# Antibody variants against a Burkholderiales phage tail assembly chaperone

Target, a phage tail assembly chaperone from Burkholderiales: MAKLTLQPKPEFKGTVEIPSAGDGLVTIEVTFIHRTKTQLDEFIKTRTGVDDHVSFMDMVSGWDLKDKFNEDNVKLLLENYISAAQVTFQRYVALLVDGKAKN

Starting antibody Fv, heavy and light chains: VH: QVQLVESGGGVVQPGRSLRLSCAASGFTFSKYYMHWVRQTPDRGLEWVAIIFGNDAYTFYADSVKGRFTISRDNYKNTLYLQMNSLRAEDTAVYFCARSLPFFSSIGYLDYWGQGTLVTVSS VL: DIQMTQSPSTLSASVGDRVTITCRASQSIKDEVAWYQQKPGKAPKLLIYKTSILHTGVPSRFSGSGSGTEFTLTISGLQPDDFVTYYCLQVLTGPTFGQGTKVEIK

Computed backbone of the complex, before any changes:
Amino acid sequence: MAKLTLQPKPEFKGTVEIPSAGDGLVTIEVTFIHRTKTQLDEFIKTRTGVDDHVSFMDMVSGWDLKDKFNEDNVKLLLENYISAAQVTFQRYVALLVDGKAKN
Amino acid sequence: QVQLVESGGGVVQPGRSLRLSCAASGFTFSKYYMHWVRQTPDRGLEWVAIIFGNDAYTFYADSVKGRFTISRDNYKNTLYLQMNSLRAEDTAVYFCARSLPFFSSIGYLDYWGQGTLVTVSS
Amino acid sequence: DIQMTQSPSTLSASVGDRVTITCRASQSIKDEVAWYQQKPGKAPKLLIYKTSILHTGVPSRFSGSGSGTEFTLTISGLQPDDFVTYYCLQVLTGPTFGQGTKVEIK
Repeated sequence: MAKLTLQPKPEFKGTVEIPSAGDGLVTIEVTFIHRTKTQLDEFIKTRTGVDDHVSFMDMVSGWDLKDKFNEDNVKLLLENYISAAQVTFQRYVALLVDGKAKN
Repeated sequence: QVQLVESGGGVVQPGRSLRLSCAASGFTFSKYYMHWVRQTPDRGLEWVAIIFGNDAYTFYADSVKGRFTISRDNYKNTLYLQMNSLRAEDTAVYFCARSLPFFSSIGYLDYWGQGTLVTVSS
Repeated sequence: DIQMTQSPSTLSASVGDRVTITCRASQSIKDEVAWYQQKPGKAPKLLIYKTSILHTGVPSRFSGSGSGTEFTLTISGLQPDDFVTYYCLQVLTGPTFGQGTKVEIK
């Protein structure tokens, strides 16, 4: 019997590599919100002009950091790690489209 | 520094196919979203398609959806546009362009190539 | 589908003049406008993005303003190389361009 079901889980775990000045790439694990093809197209079409923390929390519902996952701490992450929102977005799309990030 | 050079344009009959290429240099190609934009004297500039960096996510304008395919080879630093079932209204100068990899700025095209002319006529 | 209406279509001016080009959007696009310059036979060149931010290497005589549905590109002290065509672009949704404004020498 195939492992694939027609209705995937509403969330999935994935890793994101965050650029950190002086430390290179630091890996965190996040919980991503699943999107279908139609939902992903709509999400991407509507990102321009949306604050990064809003878009981040529309992709991510949790993380493995010791800090609580909430709006204030997401803003703090994005303030202190300038590329975090962008690399998370790229990873999210990669995982939805082909299951693993390519090089 | 940043350089984008399109090629593959030419004259073709309606219903035929053509493949455009765009050679990129002077930047880390795989980090940028790439686009095709076309221009005619009477319709002006029209966005055609986008492809994301090291992932194959693609999105198309309604006027070309199902007929055109955008693709990239990050090893060769080359962007492609496969144009099938060409129509007279596809006649245009085709530019490749890049956008910054910030999802809050996806549509801002900061560097363009010089363009390649595609003419679709009987 | 957001339409961008650019005016004027053609503008006559002299070197040193201050000129203003206007784009109107069919619905609010917040501040998500770019301005491009295109010389004959060349590709468009980004001047301004997000309404008012100058792109790298763009002279300070170019400026942008506006919000919502009305946006302007201003060129203070036109130079000989500025007598070319200008386009606005909205990027809030699927990108759409204005029809262009040709700046001609008087």

The site combined helical surfaces of the target, including a hydrophobic patch of I44, F89 and V93, with a loop spanning R47 to V50. Heavy F52, Y57 and F59 in CDR-H2 covered the patch and its rim. Heavy F103 in CDR-H3 lay among target R47, D52, S55, A85, Q86 and F89. Target Q86 formed hydrogen bonds with heavy Y33 and the backbones of heavy P101 and F103, while light E32 and V91 held the target loop.

Residues are numbered sequentially along each chain, without an antibody numbering scheme. Every structure and effect on binding described here came from computation, and none was measured. Each mutant was built from and compared with the working design, the best variant up to that point.

1. Heavy F103→H with heavy S104→P was predicted to be harmful. Heavy F103 had nestled against target A85 and F89, while heavy S104 skimmed the target loop. The mutant could not be placed reliably, so its contacts were unknown. A more polar ring may have suited the pocket less well, or proline may have distorted CDR-H3.

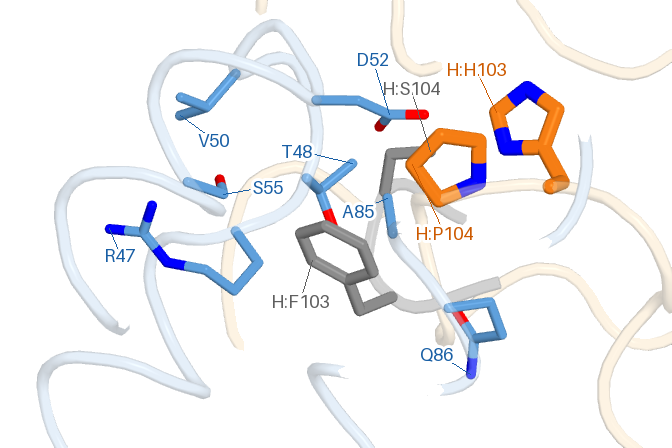
Heavy F103→H and S104→P overlaid on the earlier pose near target R47, D52 and Q86, with old side chains gray, new ones orange and target residues blue. Only one of the repeated predictions is pictured each time, with dashes for its possible hydrogen bonds; the description keeps to bonds found in a majority of the models.

2. Together, heavy N54→Y, Y57→P and F102→L were predicted to be harmful. Of the original residues, only heavy Y57 had made substantial contact, resting on target L40, I44 and V93 and hydrogen bonding to target D41. No dependable model of the new complex emerged, and no single substitution could be blamed.

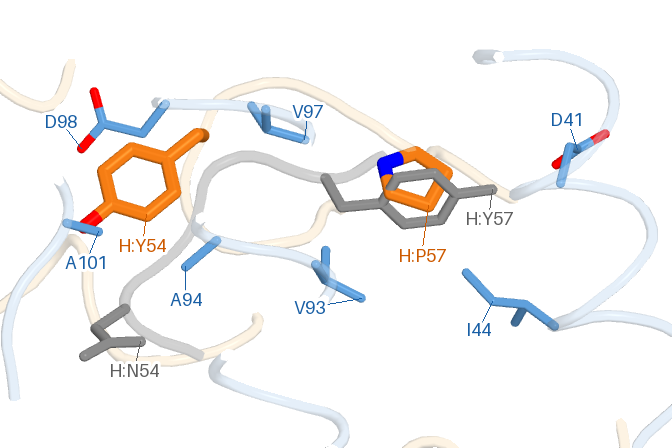
Heavy Y57→P and N54→Y with target D41, I44, V93 and D98.

3. The combination of heavy N54→D, D55→N and Y57→P was predicted to be harmless but no improvement, so the working design stayed. Heavy positions 54 and 55 remained off the target. Proline kept the nonpolar contacts with target I44 and V93 but gave up target L40 and the bond to target D41. New contacts elsewhere, including a hydrogen bond from heavy S104 to target D52, may have compensated.

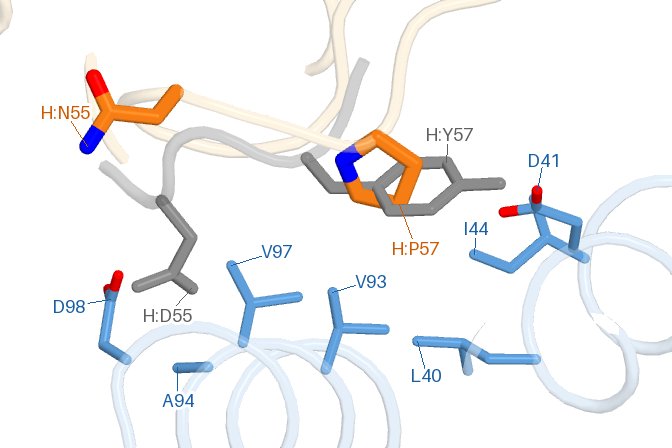
Heavy Y57→P and D55→N with target L40, D41, I44 and V93.

4. For heavy F52→L with heavy F102→L, the predicted effect was neutral, and neither was kept. Heavy L52 still met target I44 and F89, though no longer V93, and heavy position 102 only brushed target Q86 with either side chain. A smaller hydrophobic residue apparently sufficed on this part of the patch.

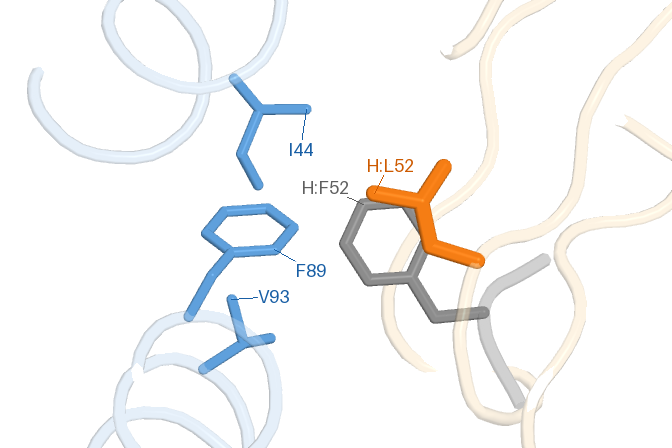
Heavy F52→L with target I44, F89 and V93.

5. Heavy G53→F, D55→N and Y57→P were predicted to be very helpful, and all three entered the working design. Where glycine had made no steady contact, heavy F53 now leaned on target Q90. Heavy P57 retained only target V93 among the tyrosine's partners, heavy N55 stayed clear, and heavy F59 gained target I44. Mutant 3 had shared the latter two substitutions without benefit, which suggested that the added surface at heavy position 53 mattered, although it was never tested alone.

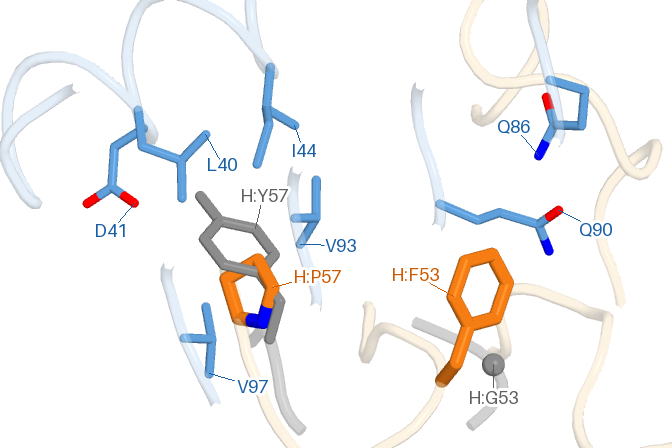
Heavy Y57→P and G53→F with target D41, I44, Q90 and V93.

6. Pairing heavy Y33→R with heavy F102→K was predicted to be very harmful. The tyrosine, in CDR-H1, had hydrogen bonded to target Q86, which the phenylalanine also grazed. The new binding geometry was uncertain, but long, positively charged side chains may have disturbed the bonds around that glutamine.

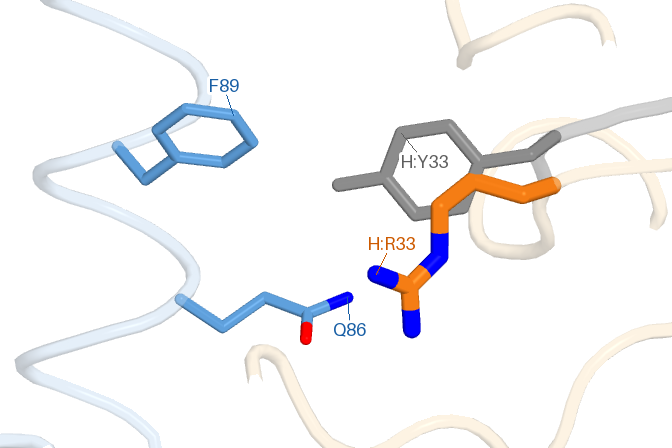
Heavy Y33→R with target Q86 and F89.

7. The mutant carrying heavy F103→W and light L92→H was predicted to be strongly harmful. Heavy F103 had filled the pocket between target R47 and F89, whereas light L92 in CDR-L3 made only glancing contact with target K45 and T48. Without a trustworthy new pose, crowding by the larger ring remained just one possible cause.

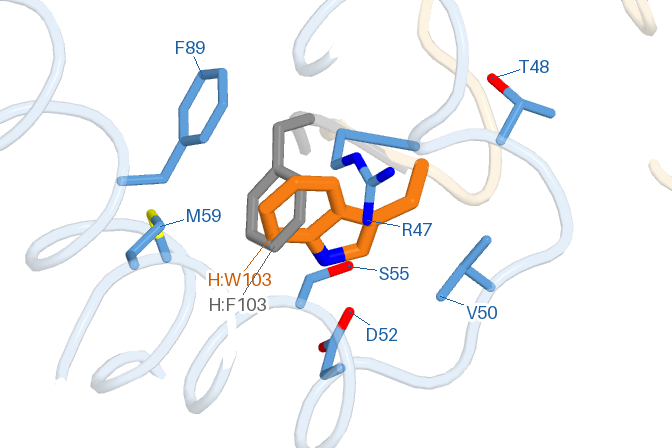
Heavy F103→W overlaid on the earlier pose, with target R47, S55, M59 and F89.

8. Light D31→K and G94→D were predicted to be helpful, and both were carried forward. Neither position, in CDR-L1 and CDR-L3 respectively, held a steady target contact before or after. Heavy P57 even lost target V93, and light E32 lost its hydrogen bond to the backbone of target G49. The contacts did not explain the gain, which might have reflected longer-range electrostatics or loop shape.

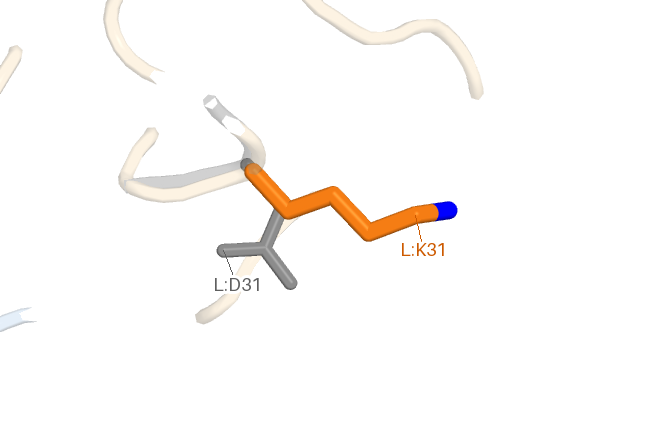
Light D31→K, with no target residue close enough to be drawn.

9. Combining heavy F59→N with heavy F103→W was predicted to be very harmful. The small, polar asparagine kept target K45 but lost D41 and I44. Tryptophan reached further, to target F43 and M59, and hydrogen bonded to target D52, yet the bond between heavy Y33 and target Q86 disappeared. A fuller pocket evidently did not make up for the losses around it.

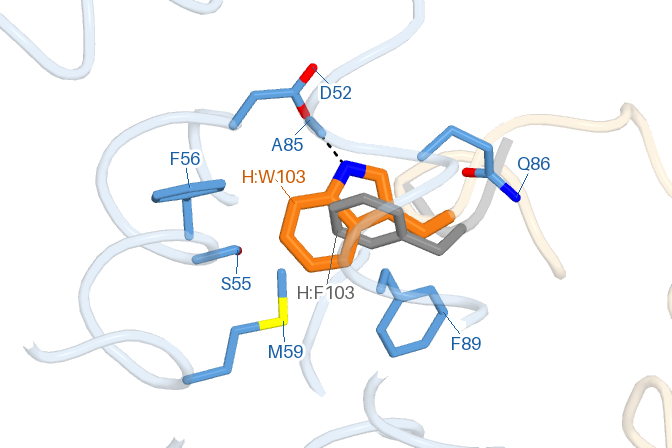
Heavy F103→W with target D52, M59, Q86 and F89.

10. Heavy Y33→R, F52→A and F53→I were jointly predicted to be severely harmful. The original residues had engaged target Q86, the I44 and F89 pair, and Q90, respectively. The mutant had no reliable placement. Removing the tyrosine's hydroxyl and stripping hydrophobic cover from the patch were both plausible causes.

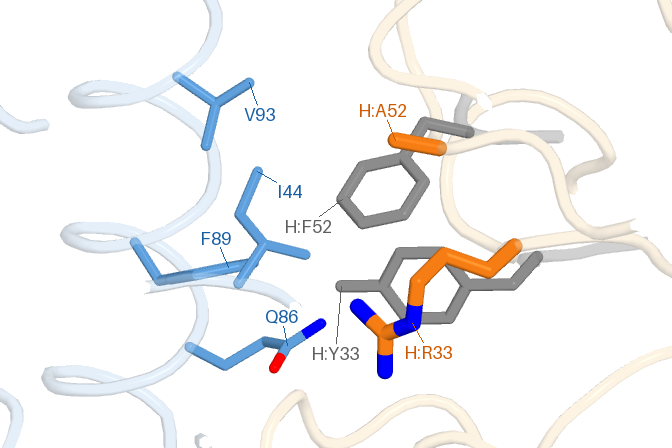
Heavy F52→A and Y33→R with target I44, Q86, F89 and V93.

11. With heavy N54→Y, F102→L and S104→G, the predicted effect was very harmful. Heavy Y54 gained target A94 and a hydrogen bond to the backbone of target K102, and heavy G104 bonded through its backbone to target T48. However, heavy L102 made less contact with target Q86 than phenylalanine had by then, and heavy Y33 and P101 both lost their bonds to it. The bonds to target Q86 seemed to matter more than the new ones.

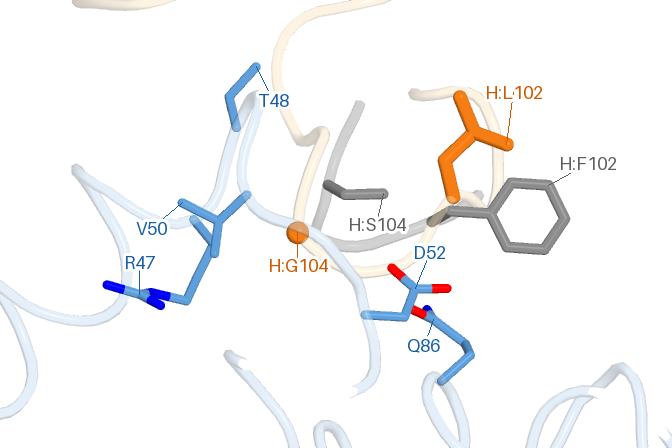
Heavy S104→G and F102→L with target R47, T48, D52 and Q86.

12. Heavy F52→L together with heavy F53→L was predicted to be helpful, and the pair joined the working design. The leucines preserved the rings' contacts, heavy L52 with target I44 and F89 and heavy L53 with target Q90. Nearby, heavy P57 regained target I44 and V93. Smaller hydrophobic side chains may have let CDR-H2 settle more closely onto the helices.

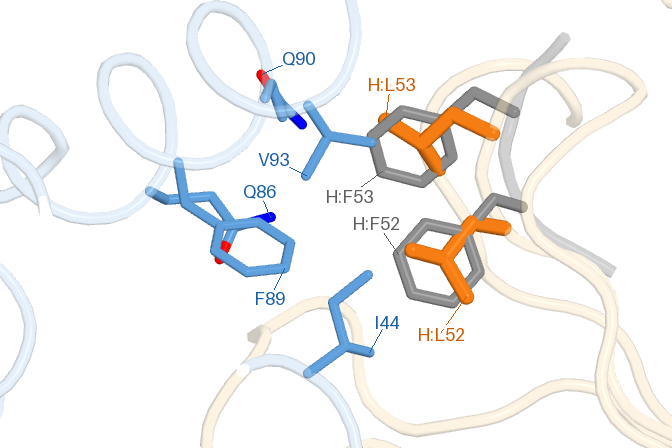
Heavy F52→L and F53→L with target I44, F89, Q90 and V93.

13. In CDR-L3, light L92→H and D94→Q were predicted to be very harmful. Light L92 had lain at the fringe of target K45 and T48, and light D94 now just reached target K45. The mutant's position was too uncertain to interpret. Losing a negative charge near that lysine might have contributed, as might the histidine shared with mutant 7.

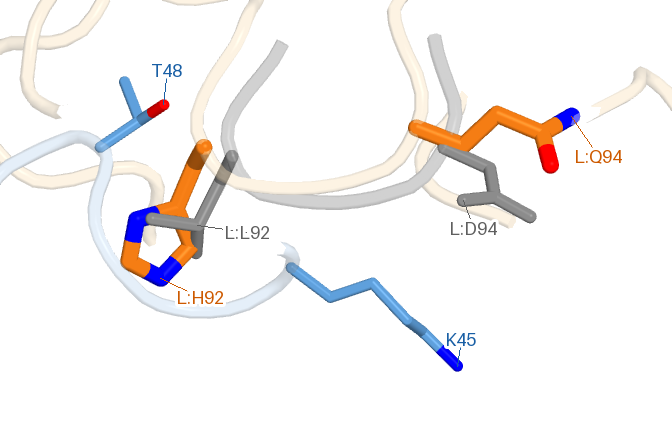
Light L92→H and D94→Q with target K45 and T48.

14. Heavy S104→F alongside light L92→S was predicted to be strongly harmful. Unlike the peripheral serine, heavy F104 pressed against target R47, D52, S55, M59, A85 and F89. Heavy F103 lost target R47 and S55, and heavy Y33 lost its bond to target Q86, suggesting that the neighbouring rings competed for one pocket. Light S92 touched the target as faintly as leucine had.

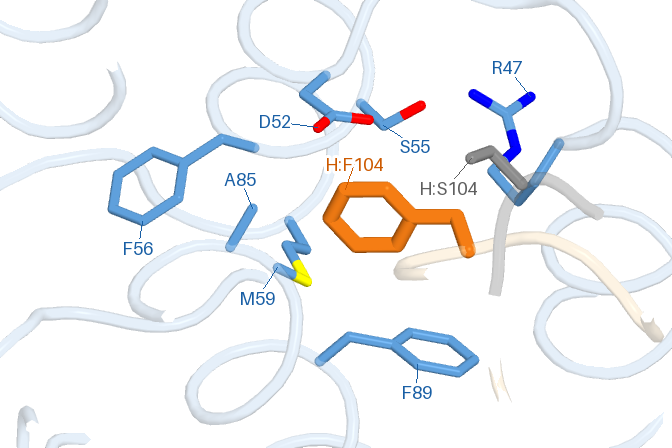
Heavy S104→F with target R47, S55, M59 and F89.

15. The pairing of heavy Y33→Q and S104→G was predicted to be very harmful. Glutamine only grazed target Q86 and F89 and did not reproduce the tyrosine's hydrogen bond, perhaps for lack of reach. Glycine stayed loosely beside the target loop, without the serine's faint contacts with target V50 and D52.

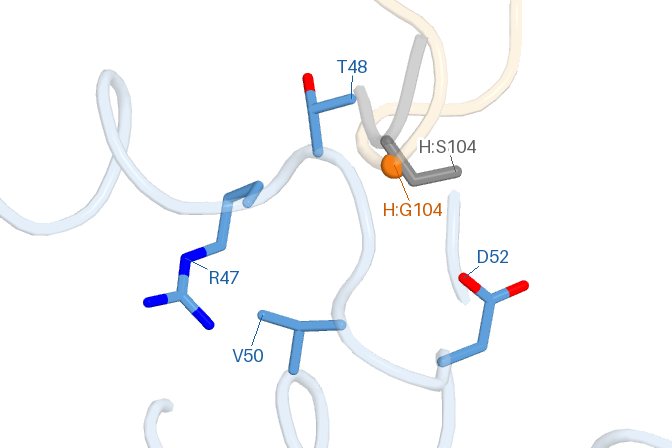
Heavy S104→G with target R47, T48, V50 and D52.

16. For heavy Y33→N with light V91→N, the predicted effect was severely harmful. Heavy N33 made no steady contact, so the hydrogen bond to target Q86 was gone. Light position 91 brushed target T48 before and after. The lost bond was the more visible explanation, though the light substitution could also have contributed.

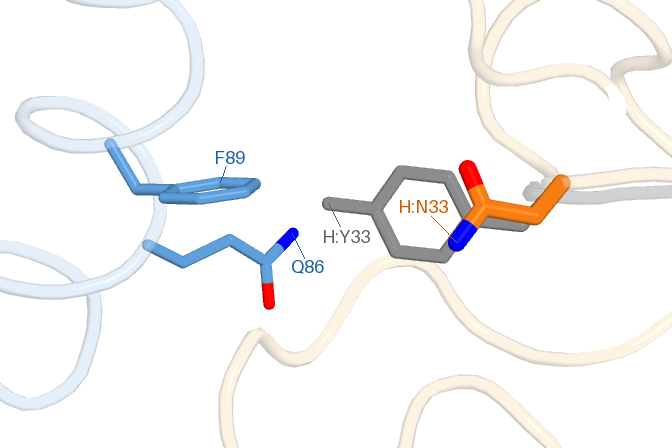
Heavy Y33→N with target Q86 and F89.

The best design overall was mutant 12, predicted to bind far better than the start. Relative to that start, it carried heavy F52→L, G53→L, D55→N and Y57→P, plus light D31→K and G94→D.

Final design: VH: QVQLVESGGGVVQPGRSLRLSCAASGFTFSKYYMHWVRQTPDRGLEWVAIILLNNAPTFYADSVKGRFTISRDNYKNTLYLQMNSLRAEDTAVYFCARSLPFFSSIGYLDYWGQGTLVTVSS VL: DIQMTQSPSTLSASVGDRVTITCRASQSIKKEVAWYQQKPGKAPKLLIYKTSILHTGVPSRFSGSGSGTEFTLTISGLQPDDFVTYYCLQVLTDPTFGQGTKVEIK

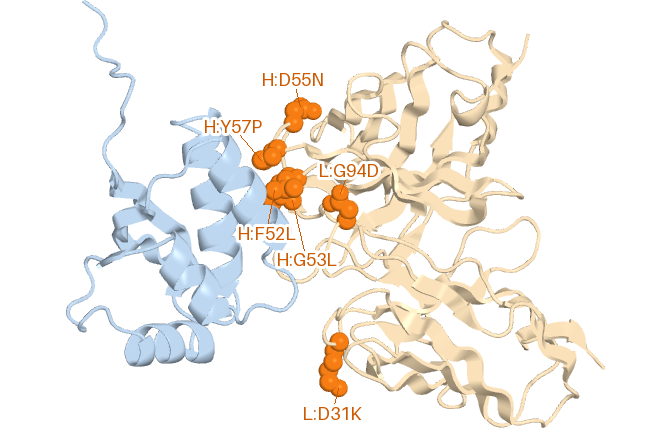
The whole final complex, with the target pale blue, the antibody pale orange and side chains that differ from the start as orange spheres.

Against this target, the predictions favored hydrogen bonds to target Q86 from heavy Y33 and the backbones of heavy P101 and F103. Every mutant that replaced the tyrosine or was seen to lose its bond fared much worse, although each carried several substitutions. The adjoining pocket was best served by phenylalanine at heavy position 103, with a small serine beside it at 104.

On the helices, the predictions favored a compact, nonpolar CDR-H2: heavy L52 on target I44 and F89, heavy L53 on target Q90, heavy P57 on target I44, V93 and V97, and aromatic heavy F59 on target D41, I44 and K45. Light E32 rested on the target loop at T48 and G49, and light K31 and D94 were favored as a pair despite little direct contact.

Combinations that added bulk at heavy 103 or 104, cut heavy 52 down to alanine, or put polar residues at heavy 59 or light 92 were disfavored. So were new contacts that came at the expense of the bonds to target Q86.